Q: A tryptophan in a loop stands out at the site on this target, a CENP-V/GFA domain-containing protein from Pseudomonadota.

The target sequence is: MSERAGSCLCGEVTYKVSSDPIAARICWCKDCQKLSANGTANILVLTDSITSTGKLSEFQKTADSGNIITRKFCPKCGTHVYANSSVRPQFTVIRAGTLSDPSSITPTMNIWNSSAPSWACLNASLEQVDKQPAHIERLKTPGSHNNTASAV

The starting 64-residue minibinder is: SNNYYPGESKEEALKNLELELKDAQEALEKAEKSGDDSPRAKKYIKGVKEYIQLLQEDIEELQQ

Predicted structure:
Amino acid sequence: MSERAGSCLCGEVTYKVSSDPIAARICWCKDCQKLSANGTANILVLTDSITSTGKLSEFQKTADSGNIITRKFCPKCGTHVYANSSVRPQFTVIRAGTLSDPSSITPTMNIWNSSAPSWACLNASLEQVDKQPAHIERLKTPGSHNNTASAV
Amino acid sequence: SNNYYPGESKEEALKNLELELKDAQEALEKAEKSGDDSPRAKKYIKGVKEYIQLLQEDIEELQQ
């Protein structure tokens, strides 16, 4: 079990994560594209494995499912670092590009590929999923009901 | 039910859930075979097992 560290661009937000990712994916949903101007590499971790330092600002958006998705970013440099859902507080997404060593994780899927622009460079060796696997949205939805929603 | 996205058939949703389940089960197997019995490794294994259970419940519900 490896400990990993990361930071925002300006260094004001730092973290350590003490466990391996539960999942690692590249998301091409429209929200992720607005955040990264590309696909976004995300890792899913246990929330209580993260020790975070520094001030974070939040942006909340209600998904079609009714779940509140909270996205946390450094207010100084704008770097997005975390995301979570109101219904799954035990799981947190870390934006993998904020890791000190992003090569230490290996994404297994592209998700929301149907939303990817034609110029996107998709890694053909990864599993191709046109939409987020339903379990992610269902795990976040009260009563296990899902509609179209942003990936983490 | 609500186990799929707009435009995704029940069959596509099930396929995607099964792929994620296979991926999570492989992560669990790797962690259990590592021989790491530290508190961190035990917590990770518990978290992955919880995630697998939620995936299995989703698959079961979709098949009703």
């Amino acid at each position: 079990m490896s400990e990993r560290a990361g930071s925002c661009l300006c260094g004001e937000v730092t973290y350590k994560v003490s466990s391996d990712p539960i999942a690692a994916r590249i998301c091409w949903c429209k929200d992720c594209q607005k955040l990264s101007a590309n696909g976004t590499a995300n890792i899913l971790v246990l929330t209580d494995s993260i020790t975070s330092t520094g001030k974070l600002s939040e942006f909340q958006k209600t998904a079609d499912s009714g779940n509140i998705i909270t996205r946390k970013f450094c207010p100084k440099c704008g770097t997005h670092v975390y995301a979570n859902s109101s219904v799954r507080p035990q799981f947190t997404v870390i934006r993998a590009g904020t890791l000190s060593d992003p090569s230490s994780i290996t994404p297994t899927m592209n998700i929301w590929n149907s939303s990817a622009p034609s110029w996107a460079c998709l890694n053909a060796s990864l599993e191709q999923v046109d939409k987020q696997p339903a379990h992610i949205e269902r795990l976040k939805t009260p009563g296990s009901h899902n509609n179209t929603a942003s990936a983490v | 039910s609500n186990n799929y996205y707009p435009g995704e058939s029940k069959e596509e949703a099930l396929k995607n859930l099964e792929l994620e389940l296979k991926d999570a089960q492989e992560a669990l197997e790797k962690a259990e075979k590592s021989g790491d019995d530290s508190p961190r490794a035990k917590k990770y294994i518990k978290g992955v097992k919880e995630y697998i259970q939620l995936l299995q419940e989703d698959i079961e519900e979709l098949q009703q």

How are its mutations judged?

A: All structures and outcomes here are computed, not measured. Each variant is compared with the template, the best design so far.

Q: Does Tyr44 to His bind better or worse?

A: Neither; predicted binding is about the same. In helix 2, Tyr44 lies against target Met1 and Ser19 through Ile22, hydrogen-bonding to the Pro21 backbone. Histidine keeps only target Asp20, though binder Leu54 now reaches target Phe91, perhaps compensating.

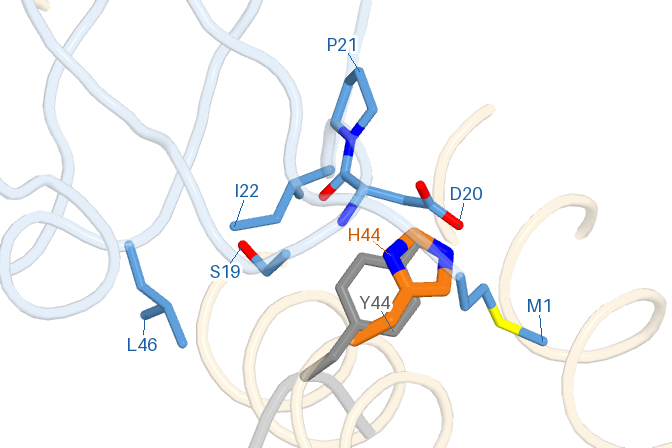
Tyr44 to His near target Met1, Asp20 and Ile22, with the old side chain gray, the new orange and target residues blue. Each close-up shows one of several predicted models, with close polar atoms joined by dashes; the text counts only contacts that most of the models share.

Q: Evaluate Asn3 to Phe, Lys15 to Ala, Asp23 to His and Leu54 to Phe.

A: A better predicted binder, and the new template. In helix 1, His23 keeps the hydrogen bond to target Thr108 and adds packing against Met109. Phe54 meets target Arg88, Gln90 and Phe91, where leucine had no stable contact. Positions 3 and 15 stay unengaged, so the rings at 23 and 54 plausibly help, though neither is isolated here.

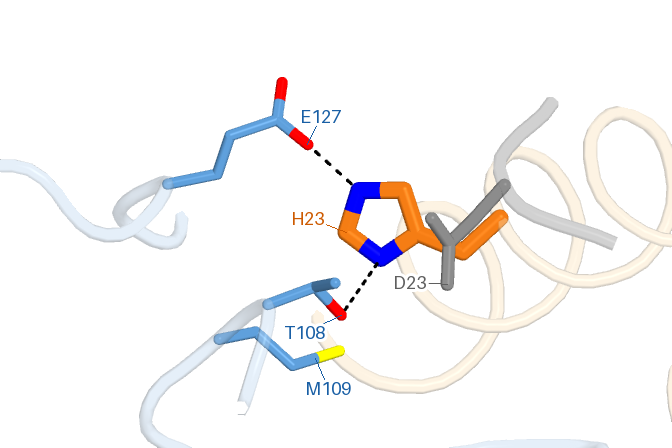
Asp23 to His beside target Thr108, Met109 and Glu127.

Q: What is the verdict on Phe3 to Asn, Asn16 to Asp, His23 to Ile and Phe54 to Met?

A: Unfavourable; modelled binding goes down. Asp16 loses target Ile111, Ile23 cannot make histidine's hydrogen bond to target Thr108, and Met54 retains only target Arg88. Any of these could contribute.

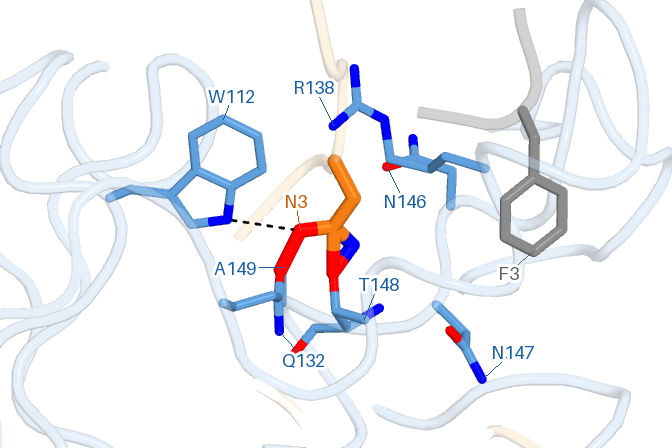
Phe3 to Asn near target Arg138, Asn146 and Asn147, with the old binder overlaid on the new pose.

Q: Would Pro6 to Asp, Glu8 to Tyr, His23 to Tyr and Tyr44 to Phe be worth ordering?

A: Expected binding is about the same. Tyr8 and Tyr23 gain hydrogen bonds to target Ser115 and Glu127 respectively, while Phe44 keeps its packing but loses the bond to target Pro21. Gains and losses may cancel.

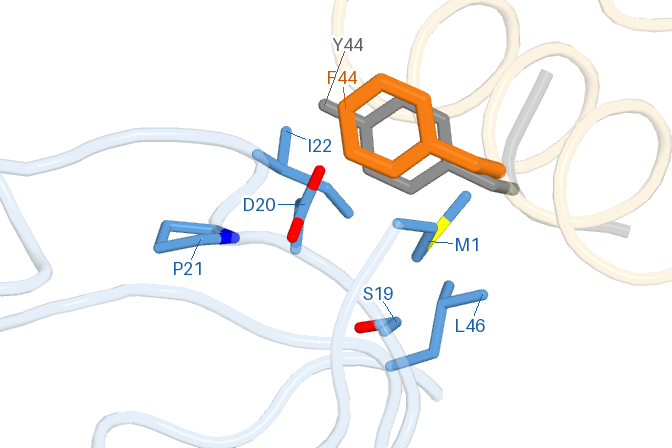
Tyr44 to Phe beside target Met1, Pro21 and Ile22.

Q: How do Ser1 to Gly, Phe3 to Tyr, Glu20 to His and His23 to Lys rate?

A: A worse predicted binder. His20 replaces a salt bridge to target Arg25 with a hydrogen bond, and Lys23 trades its bond to target Thr108 for a salt bridge with Glu127. Binder Glu8 also leaves target Trp112. No single cause stands out.

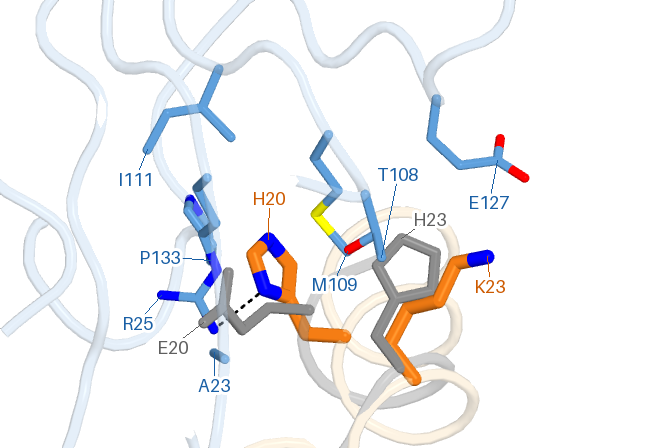
His23 to Lys and Glu20 to His near target Arg25, Thr108 and Glu127.

Q: Your verdict on Phe3 to Asn, Glu8 to Tyr and Tyr51 to Ile?

A: Very unfavourable; computed binding falls sharply. Ile51 still touches tyrosine's partners, target Ile22, Leu44 and Phe91, and Tyr8 retains target Trp112, so the contacts explain little. A branched side chain may fill that hydrophobic patch poorly.

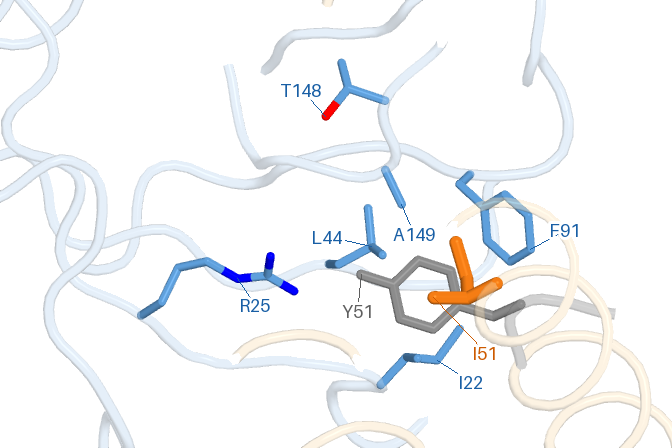
Tyr51 to Ile among target Ile22, Leu44 and Phe91.

Q: Is Phe54 to Glu alone better or worse?

A: Worse; predicted binding drops. Glutamate forms a salt bridge with target Arg88 but gives up Gln90 and Phe91. Broad aromatic packing seems worth more here than a charge pair.

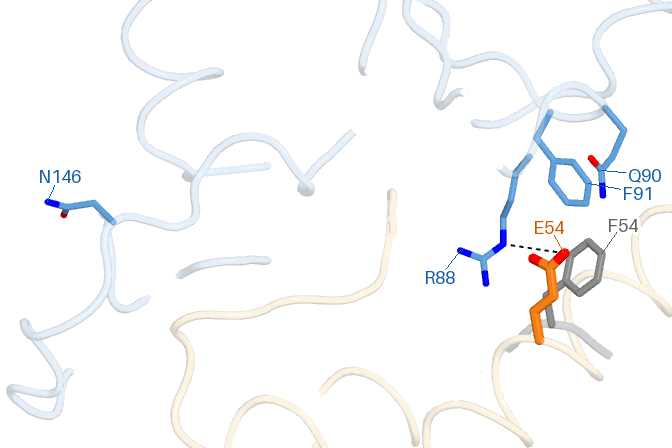
Phe54 to Glu beside target Arg88, Gln90 and Phe91.

Q: Evaluate Glu12 to Arg.

A: Equivalent, as modelled. Glu12 in helix 1 hydrogen-bonds to target Asn113 and Ser114 and rests against Trp112, whereas arginine only grazes Ser114. Those bonds appear dispensable, perhaps because water competes for them.

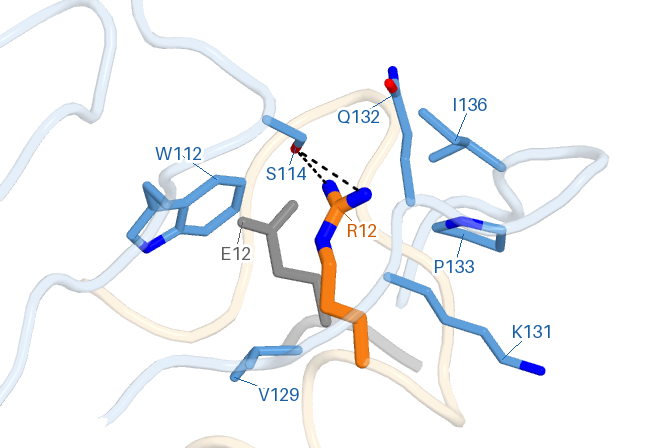
Glu12 to Arg near target Trp112 and Ser114.

Q: How would you judge Glu8 to Trp, His23 to Asn and Arg40 to Ile?

A: Neutral; predicted binding is flat. Trp8 stays on target Trp112, and Asn23 preserves the hydrogen bond to target Thr108 while losing packing. Ile40 exchanges bonds to the target Met1 and Ser18 backbones for wider packing there, possibly an even trade.

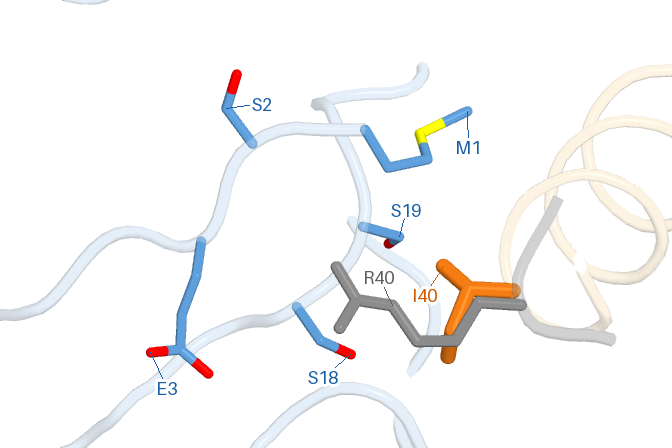
Arg40 to Ile beside target Met1, Ser18 and Ser19.

Q: Do Glu11 to Ser, Tyr44 to Leu and Leu62 to Phe help or hurt?

A: They hurt; expected binding drops steeply. Positions 11 and 62 make no lasting contact, while binder Leu44 loses target Met1, Pro21 and Ile22. Histidine shed those harmlessly in the starting design, so this explanation is incomplete. His23 also loses its bond to target Thr108.

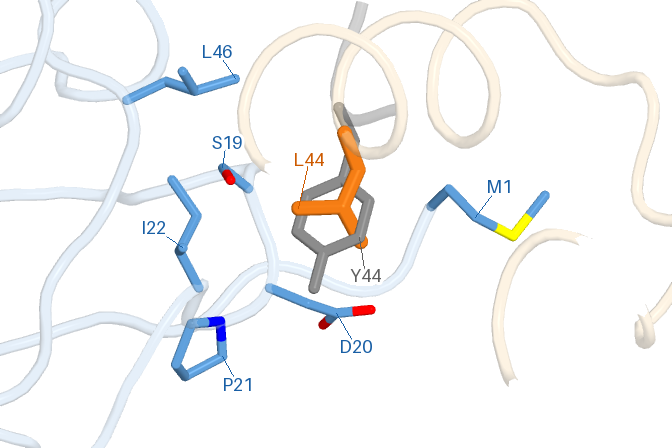
Tyr44 to Leu near target Met1, Asp20 and Ile22.

Q: Is Glu20 to Ile better, worse or equivalent?

A: A better predicted binder, which becomes the template. This helix 1 position gives up its salt bridge to target Arg25 but still presses against Arg25 and Met109. Isoleucine probably suits methionine and arginine's hydrocarbon stem while avoiding the cost of burying a charge.

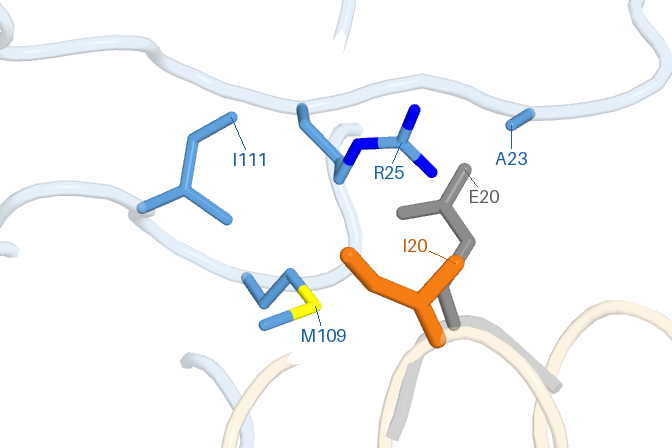
Glu20 to Ile beside target Arg25, Met109 and Ile111.

Q: What verdict do Gly7 to Asn, Glu12 to Gln and Tyr51 to Phe get?

A: Strongly unfavourable; modelled binding plunges. In this template Tyr51 hydrogen-bonds to target Arg25, and phenylalanine keeps the packing without that bond. Gln12 loses its bond to target Ser114, but that position tolerated arginine, making the missing hydroxyl the likelier cause.

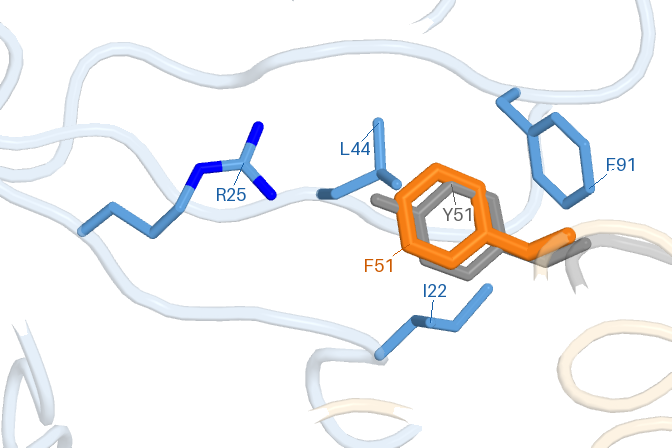
Tyr51 to Phe among target Ile22, Arg25, Leu44 and Phe91.

Q: Should I order Ser1 to Gly, Tyr4 to Glu, Ile20 to Glu and Tyr44 to Phe?

A: That variant is predicted to bind far worse. Binder Glu20 regains the salt bridge but loses packing against target Arg25 and Met109, and Phe44 loses target Met1 and the Pro21 bond. Both may matter.

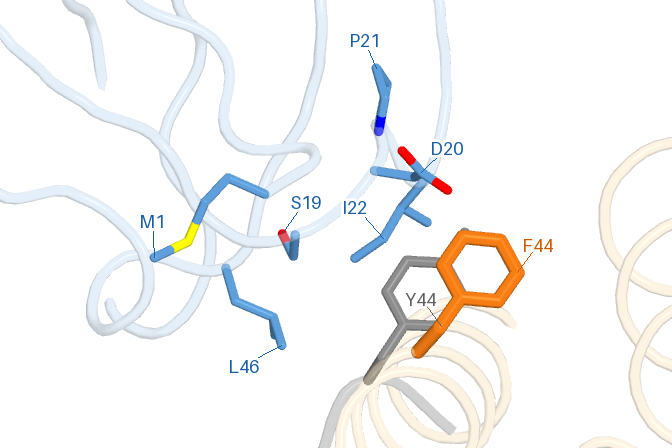
Tyr44 to Phe near target Met1, Asp20 and Pro21.

Q: Evaluate Tyr51 to Trp.

A: A worse binder, by prediction. Tryptophan covers the same patch and reaches target Arg88, but the hydrogen bond to target Arg25 disappears. Extra bulk apparently cannot replace it.

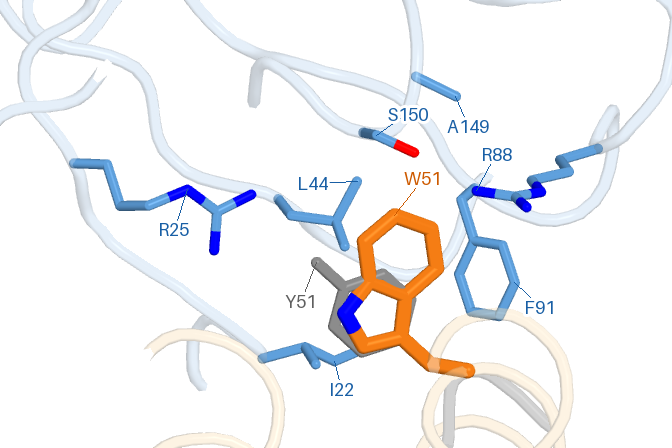
Tyr51 to Trp beside target Arg25, Arg88 and Phe91.

Q: Your verdict on Tyr5 to Trp, Ser9 to Arg, Tyr44 to Phe and Tyr51 to Arg?

A: Very unfavourable; computed binding falls a long way. No reliable bound arrangement emerges, so the new contacts are unknown. A positive charge in Tyr51's hydrophobic patch, near target Arg25, is one possible cause.

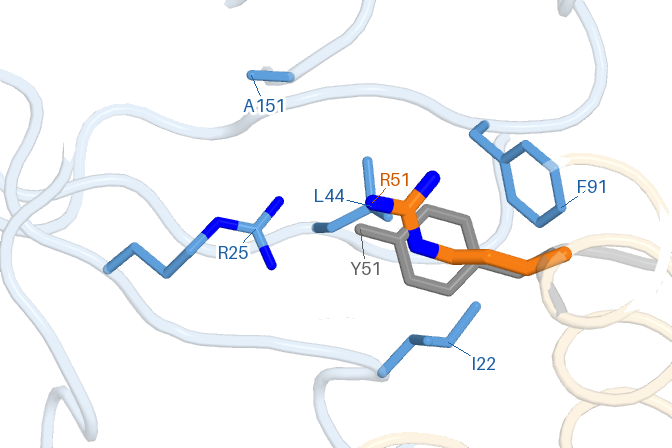
Tyr51 to Arg, overlaid on the earlier design's pose, near target Ile22, Arg25 and Phe91.

Q: Is binding better or worse with Ser9 to Asn, Ala13 to Ile and Ala41 to Met?

A: Better; predicted binding improves, and this becomes the template. Ile13 reaches target Trp112 and Met41 settles against target Met1, where the alanines offered little. Binder Asn16 also gains packing and a backbone hydrogen bond with Trp112, while Asn9 has no stable partner. Added hydrophobic coverage probably helps, though the credit cannot be divided.

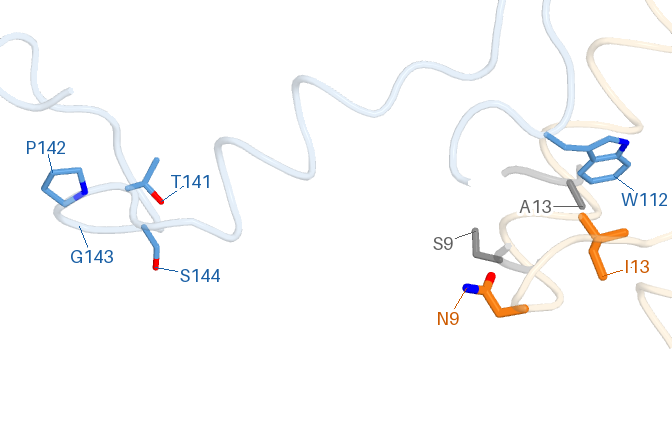
Ser9 to Asn and Ala13 to Ile, shown with target Trp112.

Q: How does Tyr51 to Trp rate on this template?

A: A far worse predicted binder. The bond to target Arg25 goes again, and the shifted pose also removes Ile13's packing and Asn16's bond with target Trp112, perhaps explaining the larger penalty.

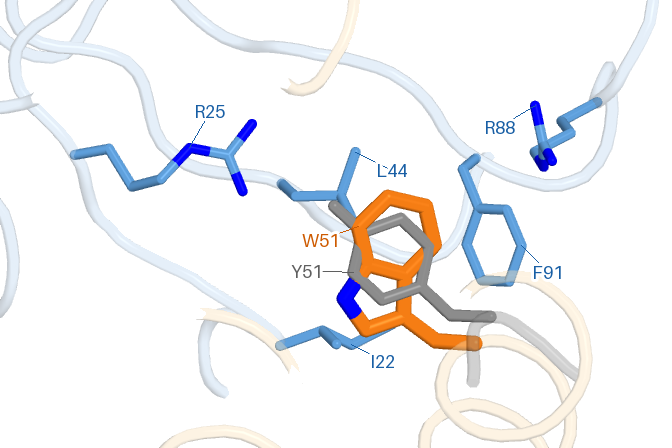
Tyr51 to Trp among target Ile22, Arg25 and Phe91.

Q: What is the verdict on Ile20 to Glu alone?

A: Strongly unfavourable; modelled binding drops sharply. Glutamate restores the salt bridge to target Arg25 and bonds to Ser150, but loses Ile111, which isoleucine touches in this template. This supports a hydrophobic preference at binder position 20.

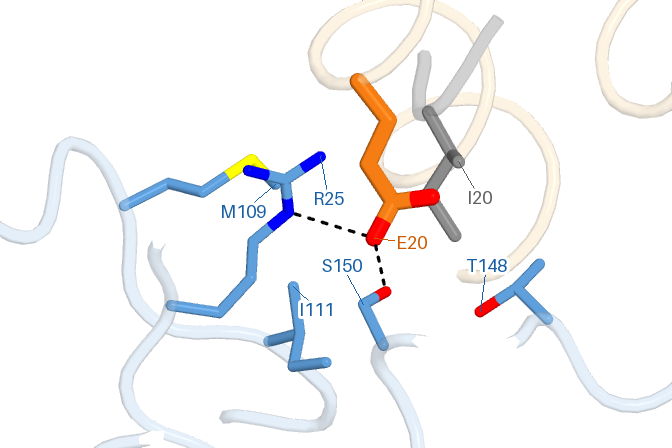
Ile20 to Glu beside target Arg25, Ile111 and Ser150.

Q: Would Ile20 to Glu, Ala27 to Val and Glu50 to Leu bind better or worse?

A: Worse; expected binding drops. Glu20 again loses target Ile111, and Val27 only brushes target Ile22. Leu50 replaces a hydrogen bond to target Gln90 with packing against Gln90 and Phe91, which might soften the loss.

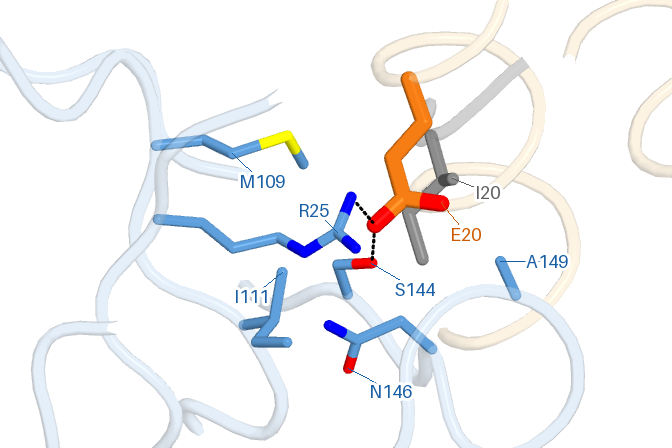
Ile20 to Glu near target Arg25, Met109 and Ile111.

Q: Which design is best overall?

A: The one with mutations to Phe3, Asn9, Ile13, Ala15, Ile20, His23, Met41 and Phe54. It is predicted to bind far better than the start, with a confidently modelled interface.

Its sequence is: SNFYYPGENKEEILANLELILKHAQEALEKAEKSGDDSPRMKKYIKGVKEYIQFLQEDIEELQQ

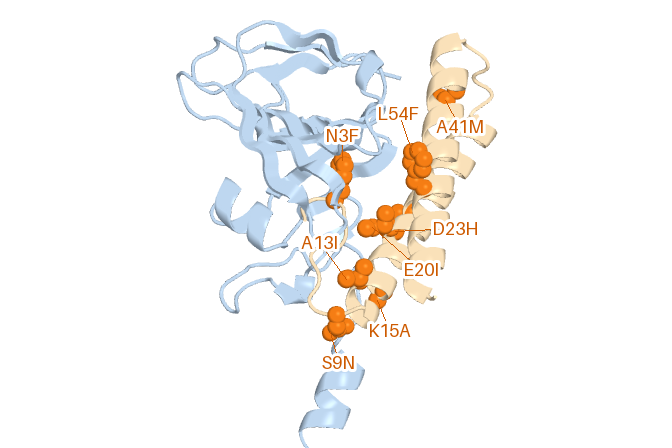
The final complex, with the target pale blue, the binder pale orange and side chains that differ from the start as orange spheres.

Q: What does this target want from a binder?

A: The predictions favour hydrophobic packing with a few well-placed hydrogen bonds. The clearest preferences are tyrosine at 51, covering target Ile22, Leu44 and Phe91 while bonding to Arg25; isoleucine at 20, against target Arg25, Met109 and Ile111; and phenylalanine at 54, across target Arg88, Gln90 and Phe91.

Less firmly, they favour a ring at binder position 44, a hydrogen-bonding side chain at 23, and larger hydrophobic residues at 13 and 41, facing target Trp112 and Met1. They argue against replacing Tyr51, even with another aromatic, and against trading packing at 20 or 54 for a salt bridge to a nearby arginine.